# Side-chain swaps in a minibinder against a Mut7-C RNAse domain

The target was a Mut7-C RNAse domain-containing protein from unclassified Candidatus Omnitrophota.

Target sequence: MKFLATAELGRLCKWLRILGYDCEYCAAPVEESLTSLKIRSLQEDRVVLTRNVRFGKRSGYKVVRVESDFVEDQLRGVLEDLKLKIDEDAMFTRCTLCNLVLEHIDKEDAEGKVPQFVYETSADFVKCAKCGRIYWHGSHWGNVKEYIDGIRS

Starting minibinder: NEEGLSPEERFQRLYRKFSEAEERGEFNNPAYAEYAFQELAQAFMELSEEYRERVEDRLREFFERLRQ

Folding the sequences together gives this model.
Amino acid sequence: MKFLATAELGRLCKWLRILGYDCEYCAAPVEESLTSLKIRSLQEDRVVLTRNVRFGKRSGYKVVRVESDFVEDQLRGVLEDLKLKIDEDAMFTRCTLCNLVLEHIDKEDAEGKVPQFVYETSADFVKCAKCGRIYWHGSHWGNVKEYIDGIRS
Amino acid sequence: NEEGLSPEERFQRLYRKFSEAEERGEFNNPAYAEYAFQELAQAFMELSEEYRERVEDRLREFFERLRQ
């Protein structure tokens, strides 16, 4: 499932990317971009995420209204409304900045590109082909399940 | 990020943000702790070599606290 988040939902968009979802972000004000957002939703098959009431539920495109100011509640609401399950294997597989799927790189290719103490403590590195950011999967991976349980409650 | 911020100013803002989040107990959420690690490390690598040398111990101590 793919998303299109309106300007006020930048933090939600980032967290959907952390969960492995393709979420595009439109920074332009909704009132200036309403028609283009609807067209893009249809052309790219994206569910629009918005707090703006001017996005009425209409046939022809998909919209989820986001009610809360708090990102954890927003995320929970989207997952529940769309009956989405969190896939632990999909988490941290997508660049939070560029929305691209991260590519595996050999550990030696990360040397000098992450803090040395990160390099020394992690074995698994991935990279965004667009911005070049290098991400790693460290000992924290086991604790992600606790976050997922917190969202679902 | 914000227009007009130097890499050093951006790192300082992020470090302050996540230090305050730590004080509020927000890193009881391990996905948020992982996100904070990733963002600080990215900002750290954008710093000049000289500035990285000045702040590396502070960053390492921050990461070590989050792992416990």
């Amino acid at each position: 499932m793919k998303f299109l988040a309106t300007a006020e939902l930048g933090r939600l968009c980032k967290w959907l990317r952390i969960l492995g979802y393709d979420c595009e972000y439109c920074a332009a004000p909704v009132e200036e971009s309403l028609t283009s957002l609807k067209i893009r939703s249809l052309q790219e098959d994206r569910v629009v995420l918005t707090r703006n009431v001017r996005f009425g539920k209409r046939s022809g495109y998909k919209v989820v209204r986001v009610e809360s100011d708090f990102v954890e509640d927003q995320l929970r609401g989207v997952l529940e409304d769309l009956k989405l399950k969190i896939d632990e294997d999909a988490m941290f597989t997508r660049c939070t900045l560029c929305n691209l799927v991260l590519e595996h790189i050999d550990k030696e290719d990360a040397e000098g590109k992450v803090p040395q103490f990160v390099y020394e403590t992690s074995a698994d590195f991935v990279k965004c082909a667009k911005c070049g950011r290098i991400y790693w999967h460290g000992s924290h991976w086991g604790n992600v399940k606790e976050y997922i349980d917190g969202i679902r409650s | 990020n914000e227009e007009g911020l130097s890499p050093e100013e951006r790192f300082q803002r992020l470090y302050r943000k996540f230090s305050e989040a730590e004080e509020r107990g927000e890193f009881n959420n391990p996905a948020y702790a992982e996100y904070a690690f990733q963002e600080l490390a990215q900002a750290f690598m954008e710093l000049s070599e000289e500035y990285r040398e000045r702040v590396e111990d502070r960053l390492r101590e921050f990461f070590e606290r989050l792992r416990q």

All structures were generated computationally, and the effects on binding were predicted from them rather than measured.

## 1. Met45→Arg

With Met45→Arg, computed binding went down sharply. In the parent, the best design so far, this helix 2 methionine lay against target Lys113, Val114 and Pro115. The arginine design had no reliable binding pose, perhaps because a positive charge suited neither the nonpolar surface nor the nearby lysine.

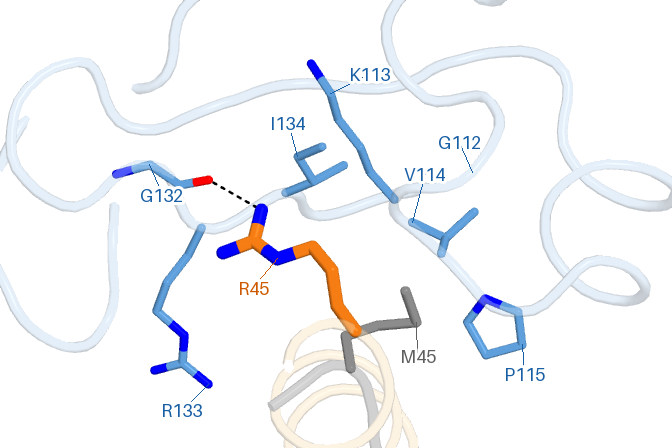
Met45→Arg, with the old side chain in gray, the new one in orange and target residues, including Lys113, Val114 and Pro115, in blue. Here and below, any dashes link polar atoms that lie close in one sampled model; some don't hold up in repeat predictions, and the text doesn't count them.

## 2. Met45→Asp

Met45→Asp ranked far lower than the parent. Again the binder could not be placed with confidence. Since both charges fared badly, the target's Lys113 to Pro115 stretch probably favored a hydrophobic partner.

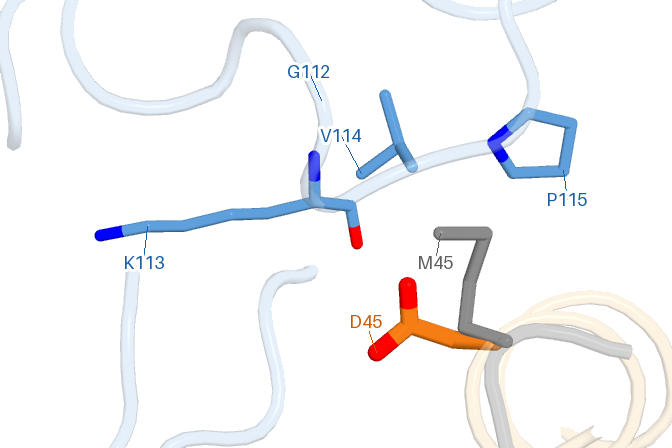
Met45→Asp, overlaid on the parent's pose beside target Lys113, Val114 and Pro115.

## 3. Ala41→Phe

Predicted affinity decreased with Ala41→Phe. The helix 2 alanine had nestled against target Pro115 and Trp136, whereas phenylalanine left the pose uncertain. There was likely too little room for a ring.

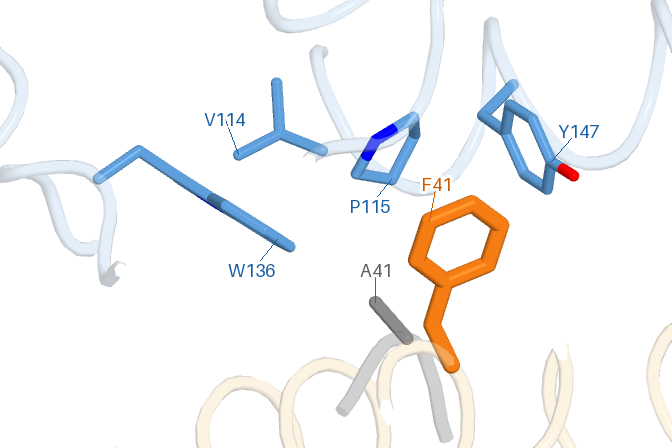
Ala41→Phe near target Val114, Pro115 and Trp136.

## 4. Tyr32→Gln

Tyr32→Gln left computed binding about the same, and the parent stayed. Either side chain leaned on target Trp15 from helix 2, suggesting that this contact did not require an aromatic ring.

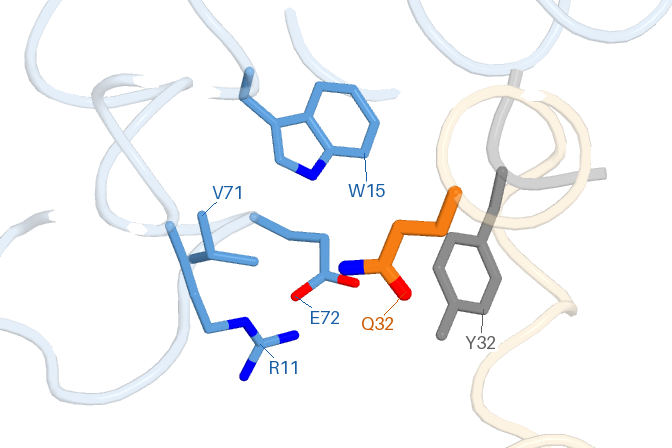
Tyr32→Gln with target Arg11, Trp15, Val71 and Glu72.

## 5. Met45→Ser

The Met45→Ser design ranked lower. Serine still touched target Lys113 but no longer reached Val114 or Pro115, and a new contact between binder Gln38 and target Phe92 did not compensate. Methionine's length and nonpolar character both seemed useful.

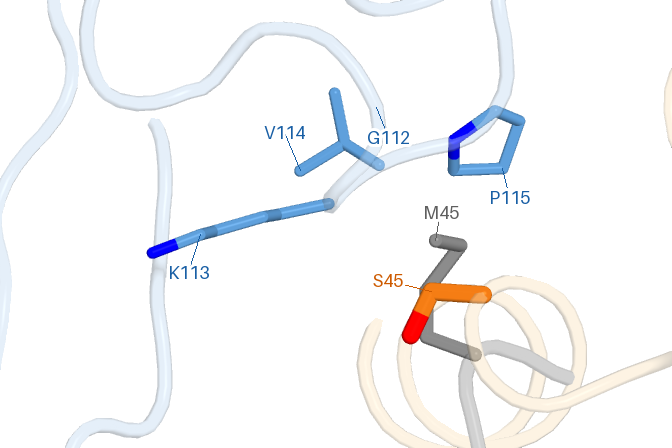
Met45→Ser beside target Lys113, Val114 and Pro115.

## 6. Ala41→Leu

Computed binding went down with Ala41→Leu. Alanine's fit against target Pro115 and Trp136 gave way to an unreliable pose. As with phenylalanine, bulk was the likely trouble.

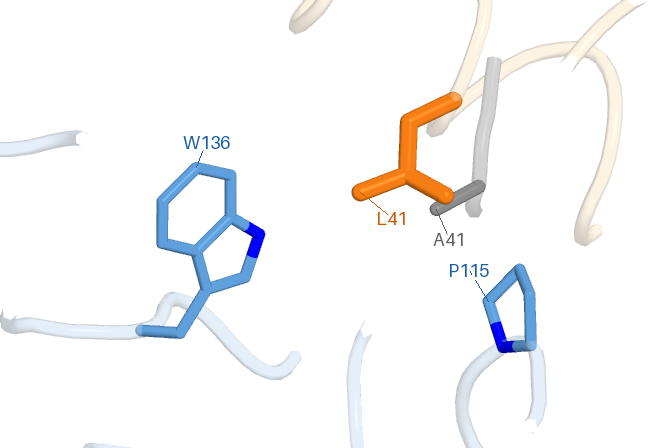
Ala41→Leu with target Pro115 and Trp136.

## 7. Glu34→Gln

Glu34→Gln increased predicted affinity, and this design became the parent. On helix 2, glutamate had rested against target Phe92 and His140. Glutamine kept Phe92, traded His140 for Trp141 and hydrogen-bonded to the target's Trp136 backbone. An amide can donate hydrogen bonds and is easier to bury than a carboxylate, which may explain the gain.

Elsewhere, binder Glu26 met target Arg152 and binder Asn29 bonded to the backbone of target Tyr147, while binder Pro30 left target Asn143.

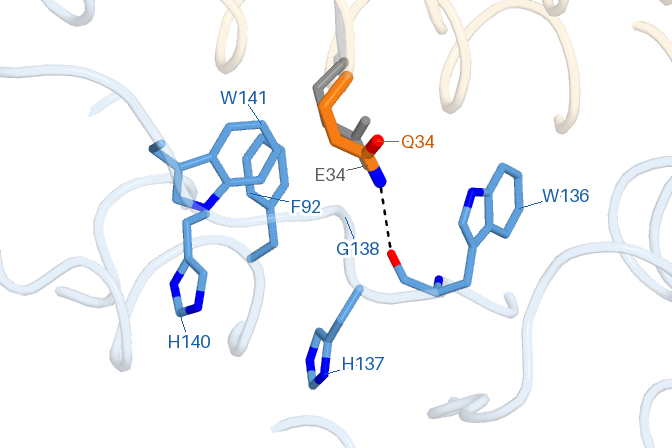
Glu34→Gln among target Phe92, Trp136, His140 and Trp141.

## 8. Leu59→Met

Leu59→Met ranked level with the new parent and was not kept. Both residues touched target Phe117 from helix 3, apparently offering similar hydrophobic cover. An added contact between binder Arg67 and target Thr121 made no evident difference.

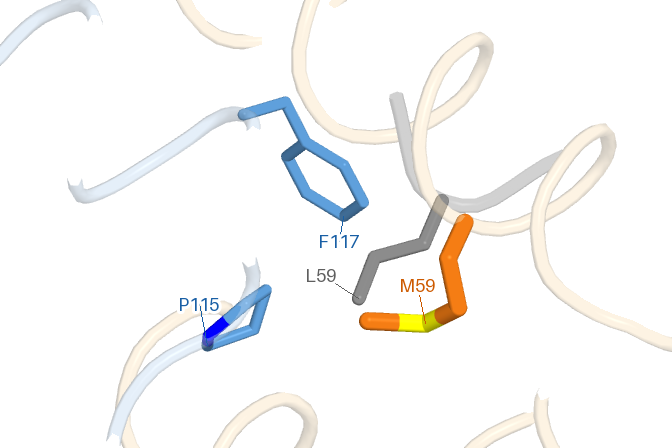
Leu59→Met beside target Pro115 and Phe117.

## 9. Gln38→His

Computed binding went up with Gln38→His, which was carried forward. Histidine preserved this helix 2 position's contacts with target Tyr135 and Trp136, including the hydrogen bond to the Trp136 backbone, and also reached Phe92. A flat, polar ring plausibly suited these aromatic neighbors.

Binder Gln34 also gained a hydrogen bond to the backbone of target Gly138, and binder Phe63 reached target Val118, although binder Phe37 drew away from target Phe117, Val118 and Trp136.

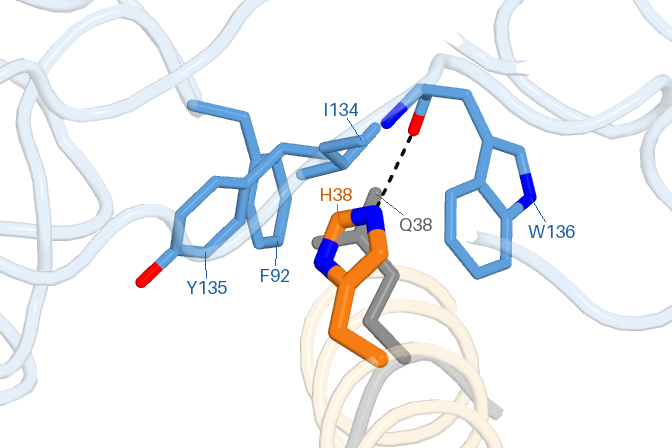
Gln38→His among target Phe92, Tyr135 and Trp136.

## 10. Arg60→Met

Arg60→Met decreased predicted affinity steeply. Like arginine, methionine lay against target Phe117 from helix 3, so the local contacts did not explain the drop. Further off, binder Pro30 lost target Tyr147, binder Phe37 replaced Phe63 on target Val118, and binder Asn29 met target Trp15, hinting at a wider shift.

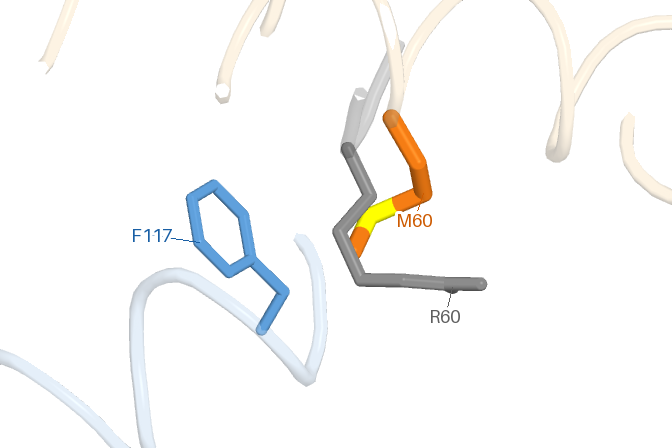
Arg60→Met next to target Phe117.

## 11. Ala31→Ile

Computed binding held steady with Ala31→Ile, so alanine stayed. Near the start of helix 2, alanine had touched only target Trp15, while isoleucine also reached Met91, Phe92, Val144 and Tyr147. This hydrophobic patch evidently had room, but filling it brought no predicted benefit.

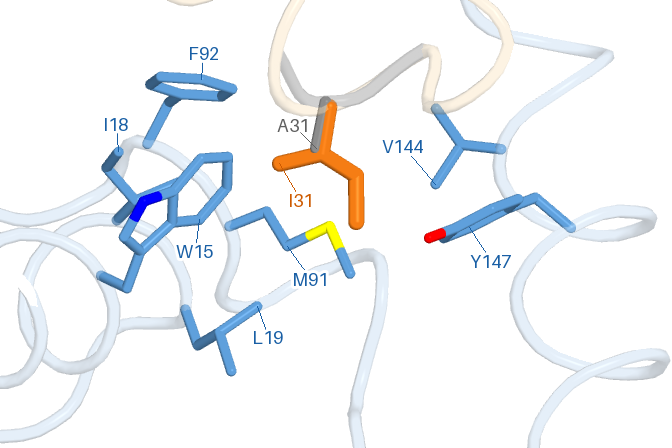
Ala31→Ile among target Trp15, Met91, Phe92, Val144 and Tyr147.

## 12. Ala41→Leu

On the parent carrying Glu34→Gln/Gln38→His, Ala41→Leu ranked far lower. Leucine kept alanine's contacts with target Pro115 and Trp136, but binder Gln34 lost its hydrogen bond to the Trp136 backbone. Binder Glu56 and Phe63 also left target Phe117 and Val118 respectively, as binder Phe37 moved onto both. The extra bulk may have pushed the helices out of position.

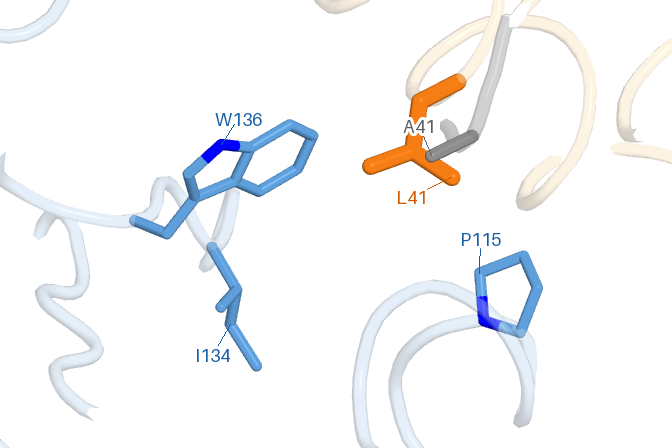
Ala41→Leu beside target Pro115, Ile134 and Trp136.

## 13. Glu39→His

Predicted affinity decreased after Glu39→His. The helix 2 glutamate had formed a salt bridge with target Arg133, whereas histidine only grazed that arginine and Thr96. Losing the charge pair was the likeliest cause, though other contacts shifted too, including the loss of the bond from binder Gln34 to target Gly138.

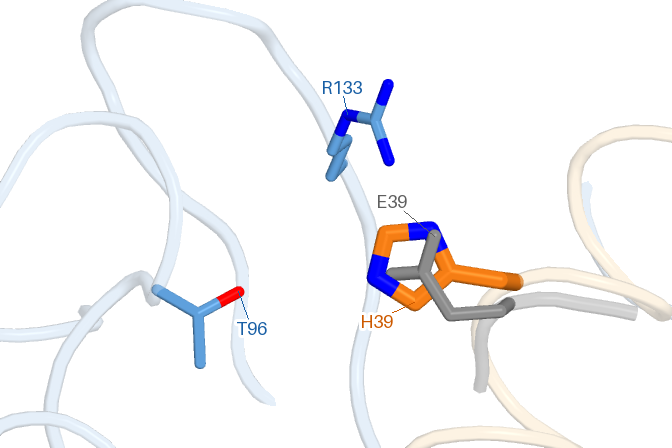
Glu39→His with target Thr96 and Arg133.

## 14. Gln34→Asn

Gln34→Asn sent computed binding far down. Asparagine still touched target Phe92 and Trp141, but lost His137 and the hydrogen bonds to the Trp136 and Gly138 backbone. With a side chain one methylene shorter, the amide probably could not reach.

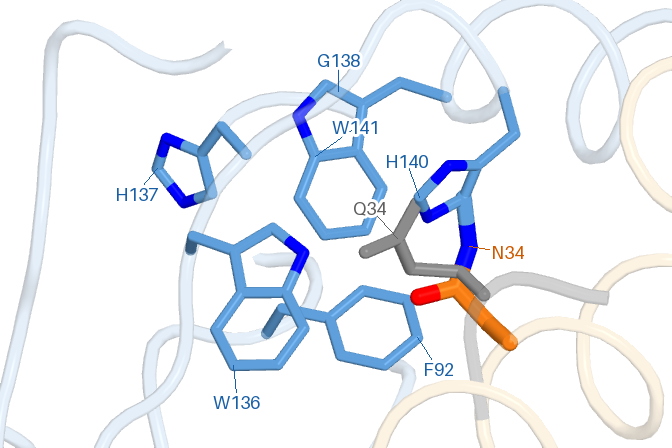
Gln34→Asn among target Phe92, Trp136, Gly138 and Trp141.

## 15. Phe37→Arg

The Phe37→Arg design ranked higher and became the parent. Both side chains merely brushed target Trp136 from helix 2, so direct contacts did not account for the gain. Binder Asn29 picked up a hydrogen bond to the backbone of target Asp149, while binder Gln34 lost its bond to target Gly138. The benefit may have been indirect.

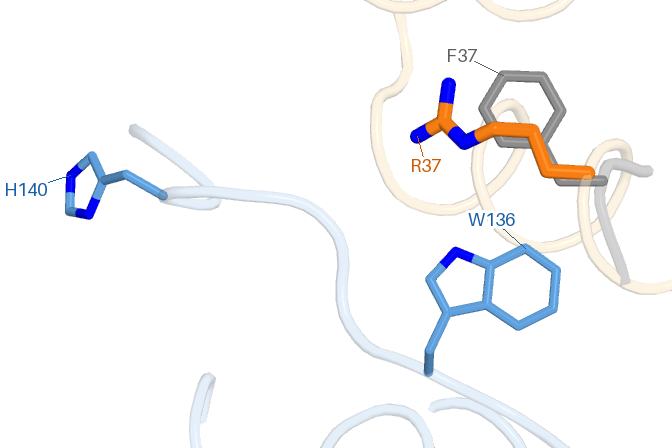
Phe37→Arg near target Trp136 and His140.

## 16. Ala41→Leu

With Arg37 now in the binder, Ala41→Leu greatly decreased predicted affinity. Leucine touched target Val114 as well as Pro115 and Trp136, but the bond from binder Asn29 to target Asp149 disappeared. Crowding again seemed to outweigh any added contact.

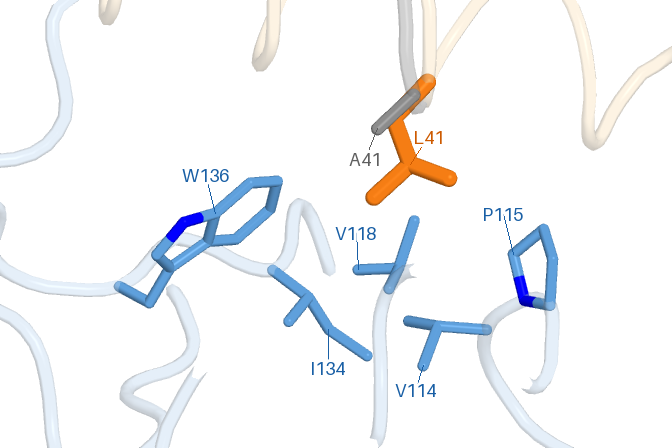
Ala41→Leu among target Val114, Pro115 and Trp136.

## 17. Glu56→His

Glu56→His left predicted affinity essentially unchanged and was not adopted. Both residues rested on target Phe117 from helix 3, suggesting that the negative charge was dispensable. Contacts around binder Glu26, Asn29 and Pro30 rearranged with no clear net effect.

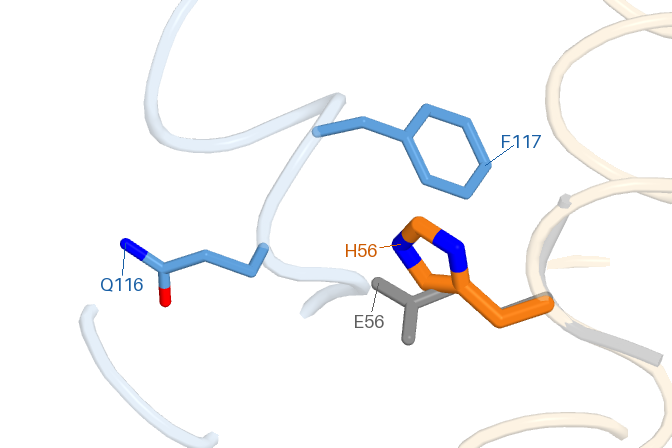
Glu56→His beside target Gln116 and Phe117.

## What this target wants from a binder

The best overall was design 15, carrying Glu34→Gln/Phe37→Arg/Gln38→His. It ranked far higher than the start, and its interface was predicted with confidence.

Final sequence: NEEGLSPEERFQRLYRKFSEAEERGEFNNPAYAQYARHELAQAFMELSEEYRERVEDRLREFFERLRQ

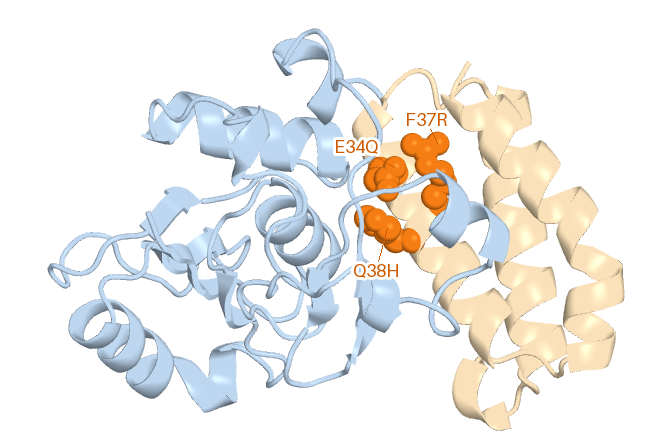
The final complex, with the target in pale blue, the binder in pale orange and the Glu34→Gln/Phe37→Arg/Gln38→His side chains as orange spheres.

The predictions favored an interface built on binder helix 2, with polar groups that fitted among aromatic residues and bonded to the target's Trp136 backbone. That meant glutamine at 34, ahead of glutamate or asparagine, and histidine at 38. Along the same helix, they favored glutamate at 39 opposite target Arg133, a small alanine at 41 against target Pro115 and Trp136, and a long, nonpolar methionine at 45 over target Lys113 to Pro115.

Binder helix 3 covered target Phe117 through positions 56, 59, 60 and 63. Arginine was preferred at 60, as it was at 37 on helix 2, for reasons the contacts left unclear. Binder positions 31, 32, 56 and 59 each tolerated the swap tried.

In the binder, the predictions argued against bulk at 41, a charged or short residue at 45, a shorter amide at 34, methionine at 60, and giving up the salt bridge at 39.